# Mutating a nanobody against a cupin domain protein

The starting design is a nanobody that rests all three of its binding loops, the CDRs, against a cupin domain-containing protein.

Target sequence: MSIHRMYTGYDGQSHIEELQPDDPKLESLGRVSGCSLQITEAGEFSDFHPAPRRRWLTILSGQIDIELADGSVHSFGPESLRLWEDLTGKGHRTRFPVPTVTVAMPVPD

Starting nanobody: QLQLVESGGGLVQAGGSMRLSCAASRNTEDDFVGWHRQAPGKQRELVAKIIYKRTEYADSVKGRFTISRDNTKNTVYLQMNSLKVEDTAVYYCAAKTEFGTKDYWGQGTQVTVSS

Backbone model:
Amino acid sequence: MSIHRMYTGYDGQSHIEELQPDDPKLESLGRVSGCSLQITEAGEFSDFHPAPRRRWLTILSGQIDIELADGSVHSFGPESLRLWEDLTGKGHRTRFPVPTVTVAMPVPD
Amino acid sequence: QLQLVESGGGLVQAGGSMRLSCAASRNTEDDFVGWHRQAPGKQRELVAKIIYKRTEYADSVKGRFTISRDNTKNTVYLQMNSLKVEDTAVYYCAAKTEFGTKDYWGQGTQVTVSS
């Protein structure tokens, strides 16, 4: 299992860092405003965009590939928990190489 | 699989106000939703867009038009104030899902501003 955070750095670009299970940011899981399923077909692609709002996401099945502005690609499957908070800048690209089901849990502002 | 239906268009006098509605088949809070317009013989242009709480407007409508949403009704609105004859057009609601490449369009609603 892995926990990651995607955020906008001072350079205006999205970055990904790993979080430890005791990181204080995980306390926001207790403040999520709800949860929803997101179902995405294989082959979908979303070009560079920032996250619309802060959300915890987990994958029930499938795979999400995140590409950052530096060209690096980060692949996530089940057993991953991710905080998406790159709210400004160019953001990230998203690809779905297989049919993918996620749970999204928005964190209030 | 996202359906959009516009309503609220019609005839209005210059200087008047009108509100357009874009009813969606599901919640679009995390999608890029926008209003576009096309006058006869002209290119379609973006008028306003909203994603979550962030809004953007074309220069020609800033201060006169306001985009907003009501998530309990899955509806995005365009409030148009101080209408001008040049605002006459077919207005289209469009959305691009956060995770997809496809744009979704409504059928359009006519707005006619008379002098």
């Amino acid at each position: 299992m892995s926990i990651h955070r995607m955020y906008t750095g001072y350079d205006g670009q999205s970055h990904i860092e790993e979080l430890q299970p005791d990181d204080p940011k995980l306390e926001s899981l207790g403040r999520v405003s709800g949860c929803s399923l997101q179902i995405t077909e294989a082959g979908e692609f979303s070009d560079f965009h920032p996250a619309p709002r802060r959300r915890w996401l987990t994958i029930l099945s499938g795979q999400i590939d995140i590409e950052l502005a530096d060209g690096s690609v980060h692949s996530f499957g089940p057993e991953s928990l991710r905080l998406w908070e790159d709210l400004t800048g160019k953001g990230h690209r998203t690809r779905f190489p297989v049919p993918t089901v996620t749970v999204a849990m928005p964190v209030p502002d | 699989q996202l359906q959009l239906v516009e309503s609220g268009g019609g005839l209005v006098q210059a200087g008047g106000s009108m509100r357009l509605s874009c009813a969606a088949s599901r919640n679009t809070e995390d999608d890029f939703v926008g209003w576009h317009r096309q006058a006869p013989g002209k290119q379609r242009e973006l008028v306003a867009k909203i994603i979550y709480k962030r809004t953007e407007y074309a220069d020609s409508v800033k201060g006169r038009f306001t985009i907003s949403r009501d998530n309990t009704k899955n509806t995005v609105y365009l409030q148009m104030n101080s209408l001008k004859v040049e605002d006459t057009a077919v207005y289209y609601c469009a959305a691009k899902t956060e995770f997809g490449t496809k744009d979704y369009w409504g059928q359009g609603t006519q707005v006619t501003v008379s002098s």

Numbering runs sequentially along each chain, not by an antibody scheme. In CDR1, Glu29 and Asp30 form salt bridges with target Arg53, while Phe32 lies against target His49. CDR2 gathers around target Pro52, with its Tyr52 and Lys53 reaching target Asp109. In CDR3, Glu98 pairs with target Arg55, and Phe99 nestles against target Gln38, Trp84 and Phe96.

All structures and outcomes here are computed rather than measured, so real binding may differ. Each candidate adds nanobody mutations to the best design so far, called the parent.

## Arg54 to Tyr, Thr97 to Gly

What's the binding verdict on tyrosine in place of Arg54 and glycine in place of Thr97? Favorable: binding is predicted to strengthen.

Arg54 hydrogen-bonds to the target backbone at Ala51 and Pro52, whereas tyrosine lies against target His49, Pro50 and Pro52, rings that plausibly suit an aromatic partner. Gly97 only grazes the target, but the pose shifts: binder Lys96 pairs with target Glu44, and the Phe99 backbone bonds to target Gln38 and Thr40. Either mutation could be responsible, and both carry forward.

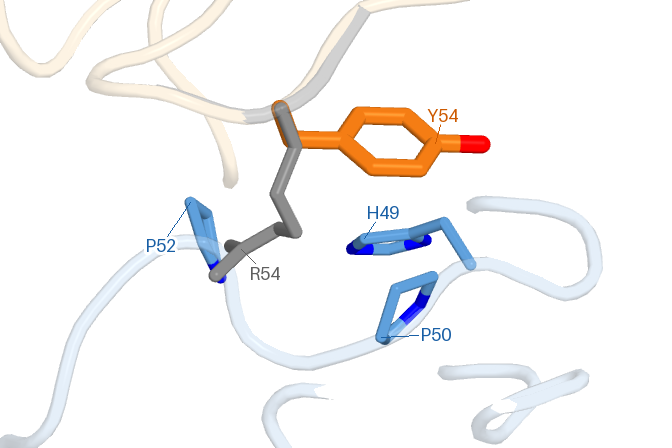
Tyrosine (orange) in place of Arg54 (gray, old binder laid onto the new pose), with target His49, Pro50 and Pro52 in blue. Throughout, dashed lines are the polar contacts of just the one model drawn; a bond that most other predictions lack is treated as absent in the text.

## Asp30 to Trp, Lys96 to Asn

Is the interaction likely to be reinforced by tryptophan in place of Asp30 and asparagine in place of Lys96? No, it is likely to be badly undermined.

In the parent, these residues form salt bridges with target Arg53 and Glu44, respectively. Neutral replacements cannot, which may explain why no reliable binding arrangement emerges.

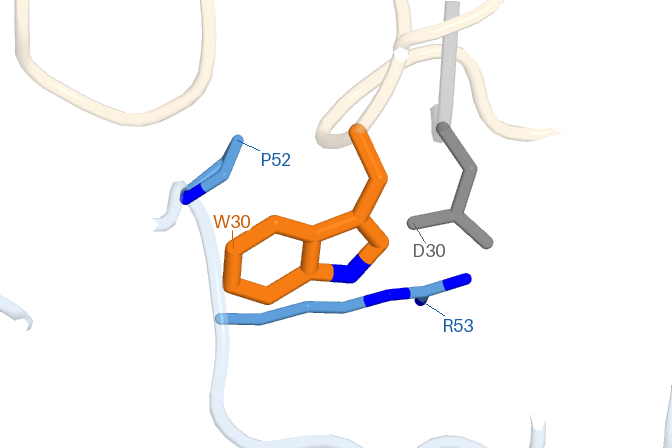
Tryptophan in place of Asp30, with target Pro52 and Arg53.

## Tyr54 to Asp, Thr101 to Ile

How should aspartate in place of Tyr54 and isoleucine in place of Thr101 compare with the parent? Binding is likely to be severely impaired.

The candidate cannot be placed with confidence. Presumably aspartate fails to cover the target surface around Pro50, while isoleucine lacks the hydroxyl that suits Thr101 to target Glu41 and Glu44.

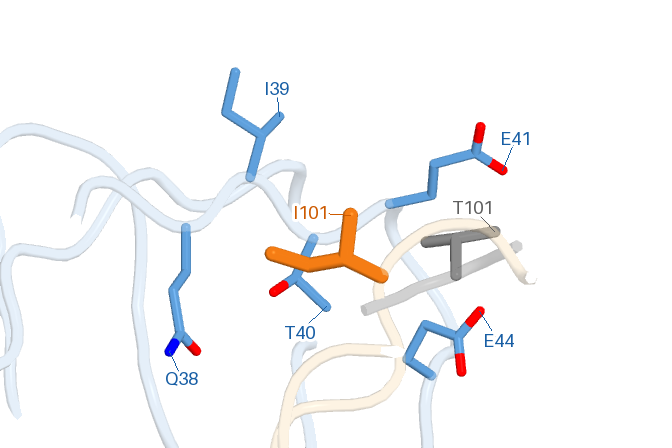
Isoleucine in place of Thr101, with target Thr40, Glu41 and Glu44.

## Phe32 to Pro, Gly97 to Asp

Would you expect proline in place of Phe32 and aspartate in place of Gly97 to destabilize the complex? Yes, it is likely destabilized.

Proline removes the aromatic ring touching target His49, and aspartate adds charge near target Gln38. Both also restrict the backbone, though the modelled complex is too uncertain to reveal a cause.

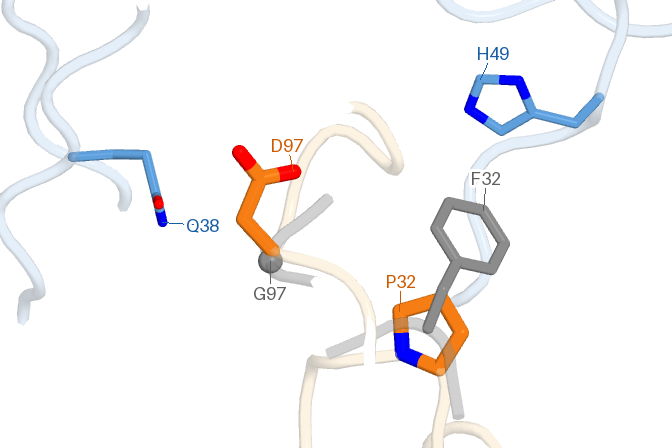
Proline in place of Phe32 and aspartate in place of Gly97, with target Gln38 and His49.

## Asp30 to Asn, Gly97 to Ala

With asparagine in place of Asp30 and alanine in place of Gly97, does predicted binding drop? No, it holds about steady.

Asparagine trades the salt bridge to target Arg53 for a hydrogen bond, suggesting that this binder charge is dispensable. Alanine makes no lasting contact, and CDR3 loses its bonds from Phe99 to target Gln38 and from Thr101 to target Glu41. The parent stays.

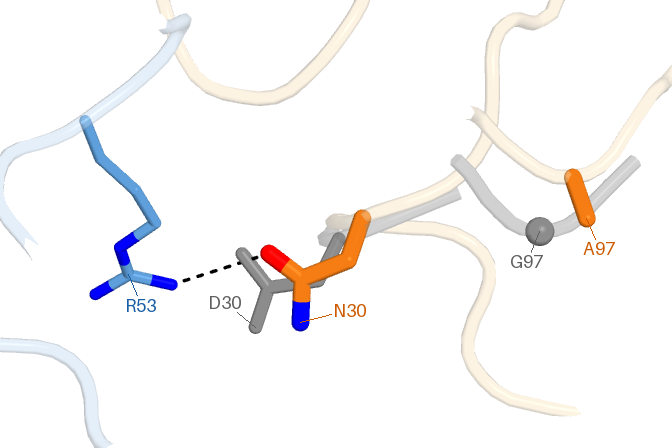
Asparagine in place of Asp30 and alanine in place of Gly97, with target Arg53.

## Lys53 to Val, Gly100 to Asp

What's the binding outcome of valine in place of Lys53 and aspartate in place of Gly100? A large predicted reduction.

Valine cannot replace lysine's salt bridge to target Asp109, and aspartate may disturb the bend where the Gly100 backbone bonds to target Gln38. No dependable structure is available to check either idea.

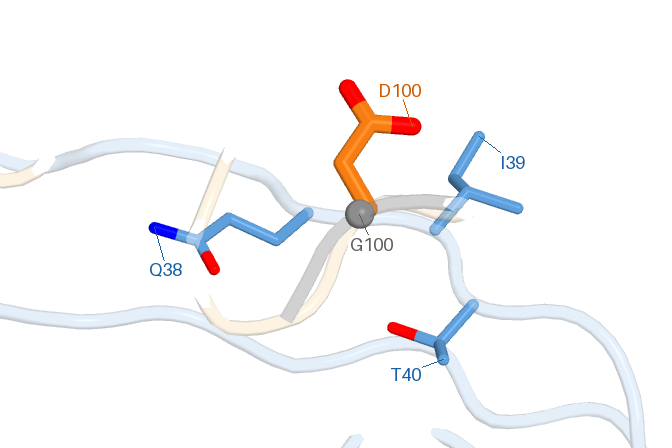
Aspartate in place of Gly100, with target Gln38, Ile39 and Thr40.

## Lys53 to Ile, Phe99 to Asn

What's the verdict on isoleucine in place of Lys53 and asparagine in place of Phe99? Unfavorable: much weaker binding is expected.

The parent's Phe99 fills a hydrophobic patch of target Leu57, Trp84 and Phe96, probably a poor home for a small polar amide. The charge facing target Asp109 also goes, and no convincing fit is found.

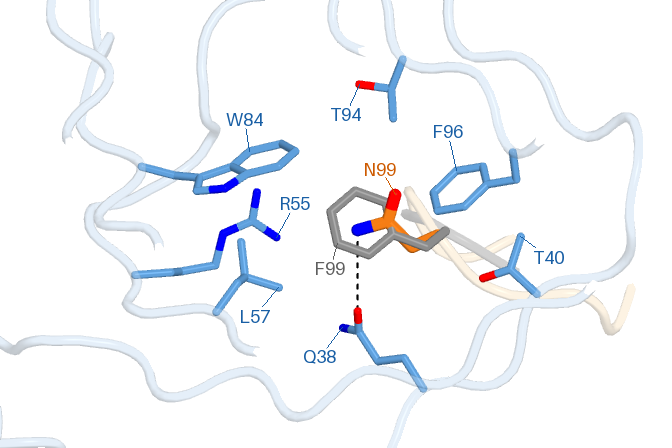
Asparagine in place of Phe99, with target Leu57, Trp84 and Phe96.

## Asp30 to Ile, Glu98 to Asn

Are isoleucine in place of Asp30 and asparagine in place of Glu98 likely to reinforce the interaction? No, they are predicted to undermine it greatly.

The original acids pair with target Arg53 and Arg55, respectively. Removing both probably spoils the charge match, although the candidate's position remains unresolved.

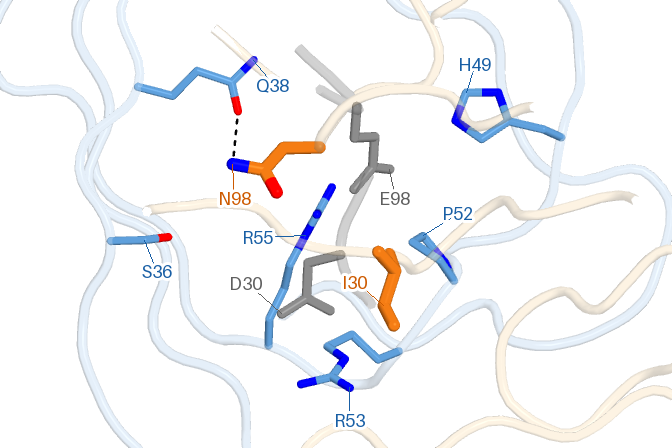
Isoleucine in place of Asp30 and asparagine in place of Glu98, with target His49, Arg53 and Arg55.

## Gly97 to Tyr, Glu98 to Ala

Relative to the parent, what is expected from tyrosine in place of Gly97 and alanine in place of Glu98? Heavily impaired binding.

Alanine cannot reproduce glutamate's bonds to target His49 and Arg55, and tyrosine may crowd the loop. Without a trustworthy complex, both explanations are tentative.

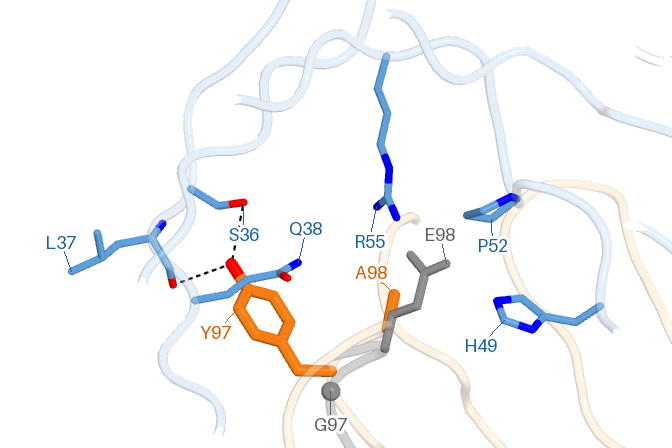
Tyrosine in place of Gly97 and alanine in place of Glu98, with target Gln38, His49 and Arg55.

## Thr101 to Lys, Asp103 to Tyr

Would you expect lysine in place of Thr101 and tyrosine in place of Asp103 to destabilize the complex? No, it is likely stabilized.

Where threonine touches target Glu41 and Glu44, lysine rests on Glu44 and makes a backbone hydrogen bond to it. Positive charge may suit this acidic edge, although binder Lys96 loses its salt bridge there. Phe99 exchanges target Gln38 for Ser46 and Thr94. Position 103 has no steady contact before or after, but could matter indirectly. This candidate becomes the parent.

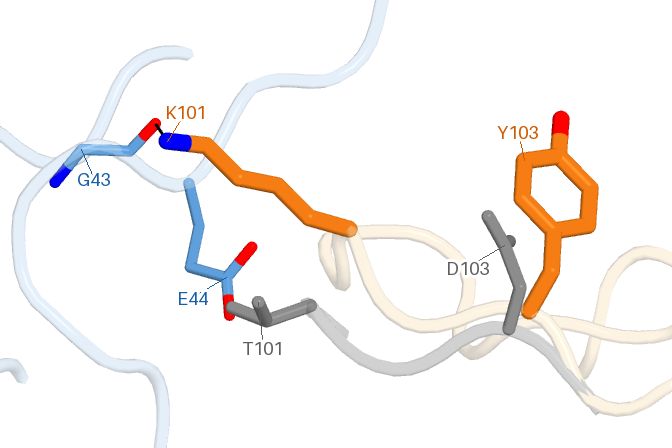
Lysine in place of Thr101 and tyrosine in place of Asp103, old binder laid onto the new pose, with target Gly43 and Glu44.

## Glu98 to Leu, Phe99 to Gln

With leucine in place of Glu98 and glutamine in place of Phe99, does predicted binding drop? Yes, steeply.

A greasy side chain replaces the partner of target Arg55, and a polar one replaces the ring against target Trp84 and Phe96. That reversed chemistry may be why the nanobody finds no clear seat.

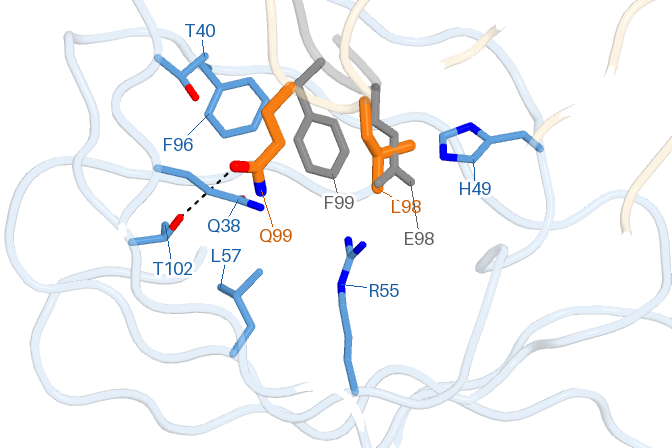
Leucine in place of Glu98 and glutamine in place of Phe99, with target His49, Arg55 and Phe96.

## Phe32 to Trp, Gly100 to Gln

What's the binding outcome of tryptophan in place of Phe32 and glutamine in place of Gly100? A predicted improvement.

Tryptophan keeps the contact with target His49 using a broader ring. Gly100 only brushes target Glu44 and Phe45, whereas glutamine hydrogen-bonds to the backbone of target Ile39. Together they seem to outweigh Glu98 losing touch with target His49 and Pro52. Both mutations join the parent.

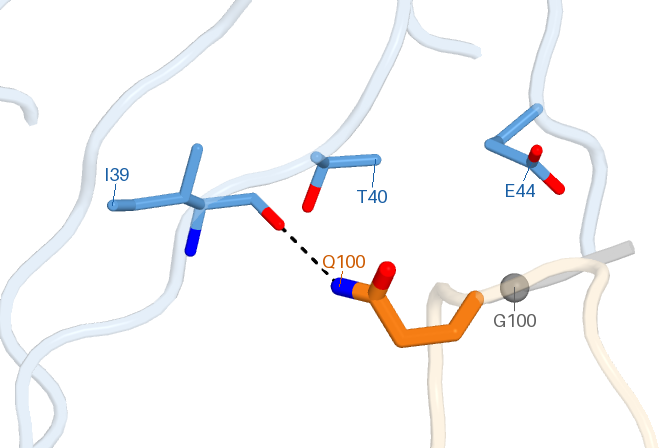
Glutamine in place of Gly100, with target Ile39, Thr40 and Glu44.

## Trp32 to Val, Glu98 to Gln

What's the verdict on valine in place of Trp32 and glutamine in place of Glu98? Unfavorable: predicted binding is far weaker.

Glutamine keeps glutamate's shape but lacks its charge for target Arg55, and valine offers target His49 less surface. Either loss could account for the absence of a credible pose.

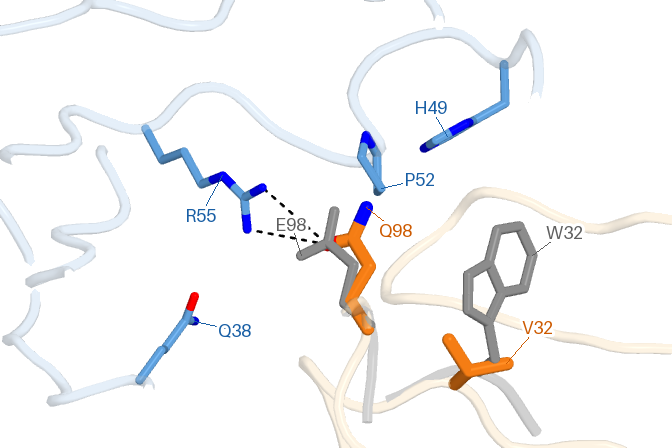
Valine in place of Trp32 and glutamine in place of Glu98, with target His49 and Arg55.

## Tyr52 to Gln, Phe99 to Leu

Is the interaction likely to be reinforced by glutamine in place of Tyr52 and leucine in place of Phe99? No, it is likely to be seriously weakened.

Tyr52 lies on target Pro52 and Arg53 and hydrogen-bonds to target Asp109. Glutamine keeps its polarity and leucine keeps Phe99's greasiness, so the missing rings may matter, though the new geometry is uncertain.

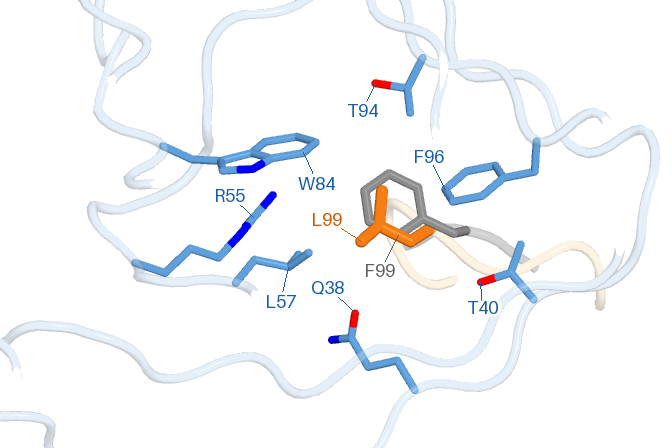
Leucine in place of Phe99, with target Trp84, Thr94 and Phe96.

## Tyr52 to Ala, Gln100 to His

How should alanine in place of Tyr52 and histidine in place of Gln100 compare with the parent? Binding is likely to be greatly impaired.

Alanine still touches target Pro52 but no longer reaches Arg53 or Asp109. Histidine leans on target Thr40 without bonding to Ile39. Glu98 regains contact with target Ser46, His49 and Pro52, apparently too little to compensate.

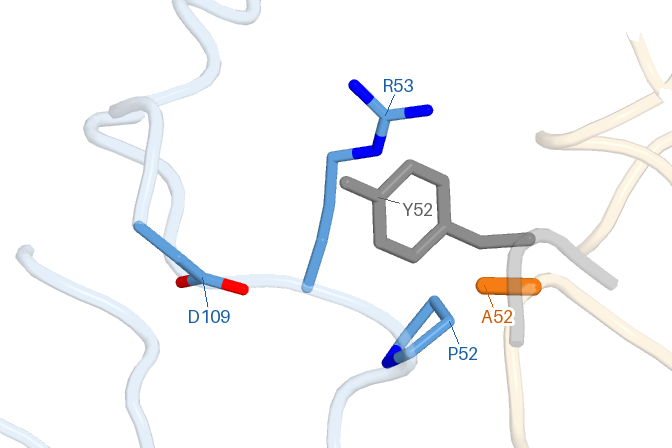
Alanine in place of Tyr52, with target Pro52, Arg53 and Asp109.

## Tyr54 to Arg, Lys101 to Thr

Would you expect arginine in place of Tyr54 and threonine in place of Lys101 to destabilize the complex? Yes, it is predicted to be far less stable.

Both restored residues find hydrogen bonds, arginine to the target backbone at Ala51 and Leu87, threonine to target Glu44. But binder positions 32 and 54 leave target His49, Glu29 loses target Arg53, and Phe99 loses target Thr94. These scattered losses seem to count for more.

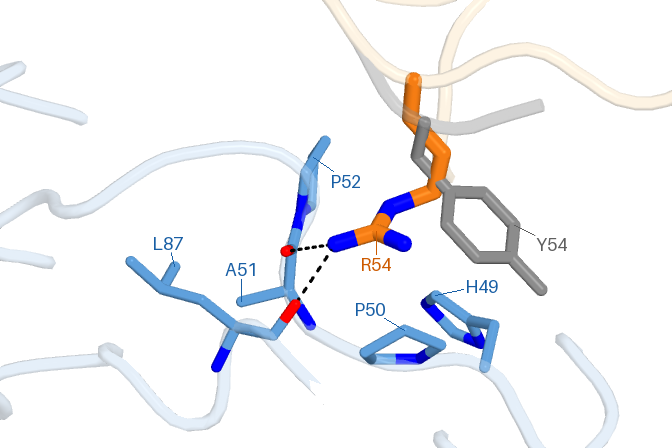
Arginine in place of Tyr54, with target His49, Pro50, Ala51 and Leu87.

## Phe99 to Gln, Gln100 to Gly

With glutamine in place of Phe99 and glycine in place of Gln100, does predicted binding drop? Yes, sharply.

Gln99 keeps target Phe96 but gives up Ser46, Trp84 and Thr94, while glycine loses the bond to target Ile39. A hydrogen bond gained between Glu98 and target His49 appears insufficient to make up the difference.

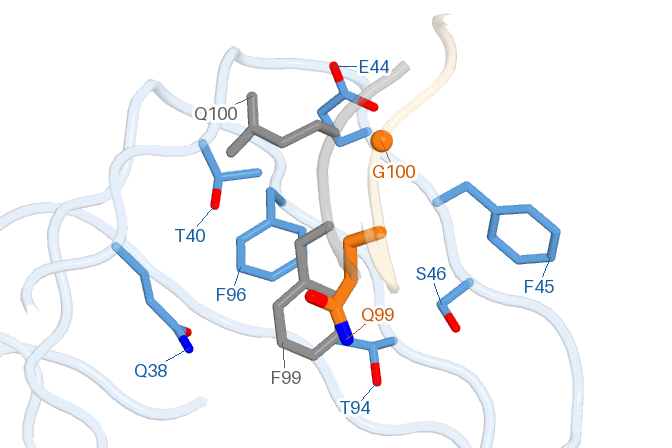
Glutamine in place of Phe99 and glycine in place of Gln100, with target Ser46, Thr94 and Phe96.

## The resulting design

The best design carries Trp32, Tyr54, Gly97, Gln100, Lys101 and Tyr103. It is predicted to bind far better than the start, with moderate confidence in the modelled interface.

Final nanobody: QLQLVESGGGLVQAGGSMRLSCAASRNTEDDWVGWHRQAPGKQRELVAKIIYKYTEYADSVKGRFTISRDNTKNTVYLQMNSLKVEDTAVYYCAAKGEFQKKYYWGQGTQVTVSS

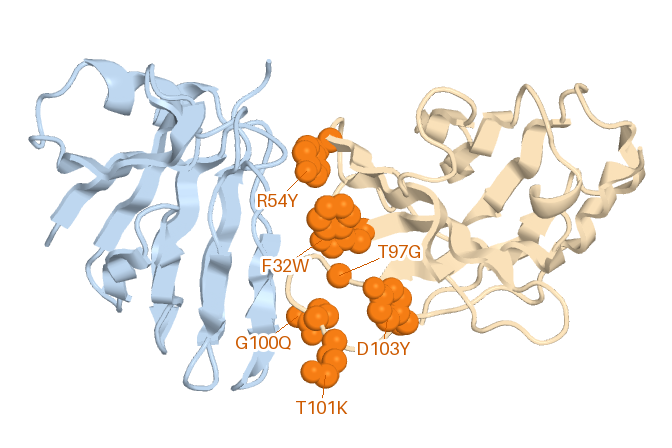
The final complex, target in pale blue and binder in pale orange, with side chains that differ from the start as orange spheres.

## What this target wants

Because the mutations come in pairs, preferences at single positions are inferences. The predictions favor aromatic binder residues: Phe99 against target Trp84 and Phe96, and Trp32, Tyr52 and Tyr54 along the target loop from His49 to Arg53.

They also favor matched charges, with Glu98 facing target Arg55, Lys53 facing target Asp109, and Glu29 and Asp30 facing target Arg53, although asparagine seems tolerated at 30. CDR3 fares best with glycine or alanine at 97, glutamine at 100 to reach the target backbone, and lysine at 101 beside target Glu44, accompanied by Tyr103.

The mutations to avoid are those that trade the interface rings for nonaromatic side chains, neutralize Glu98 or Lys53, or put bulk or charge at binder position 97.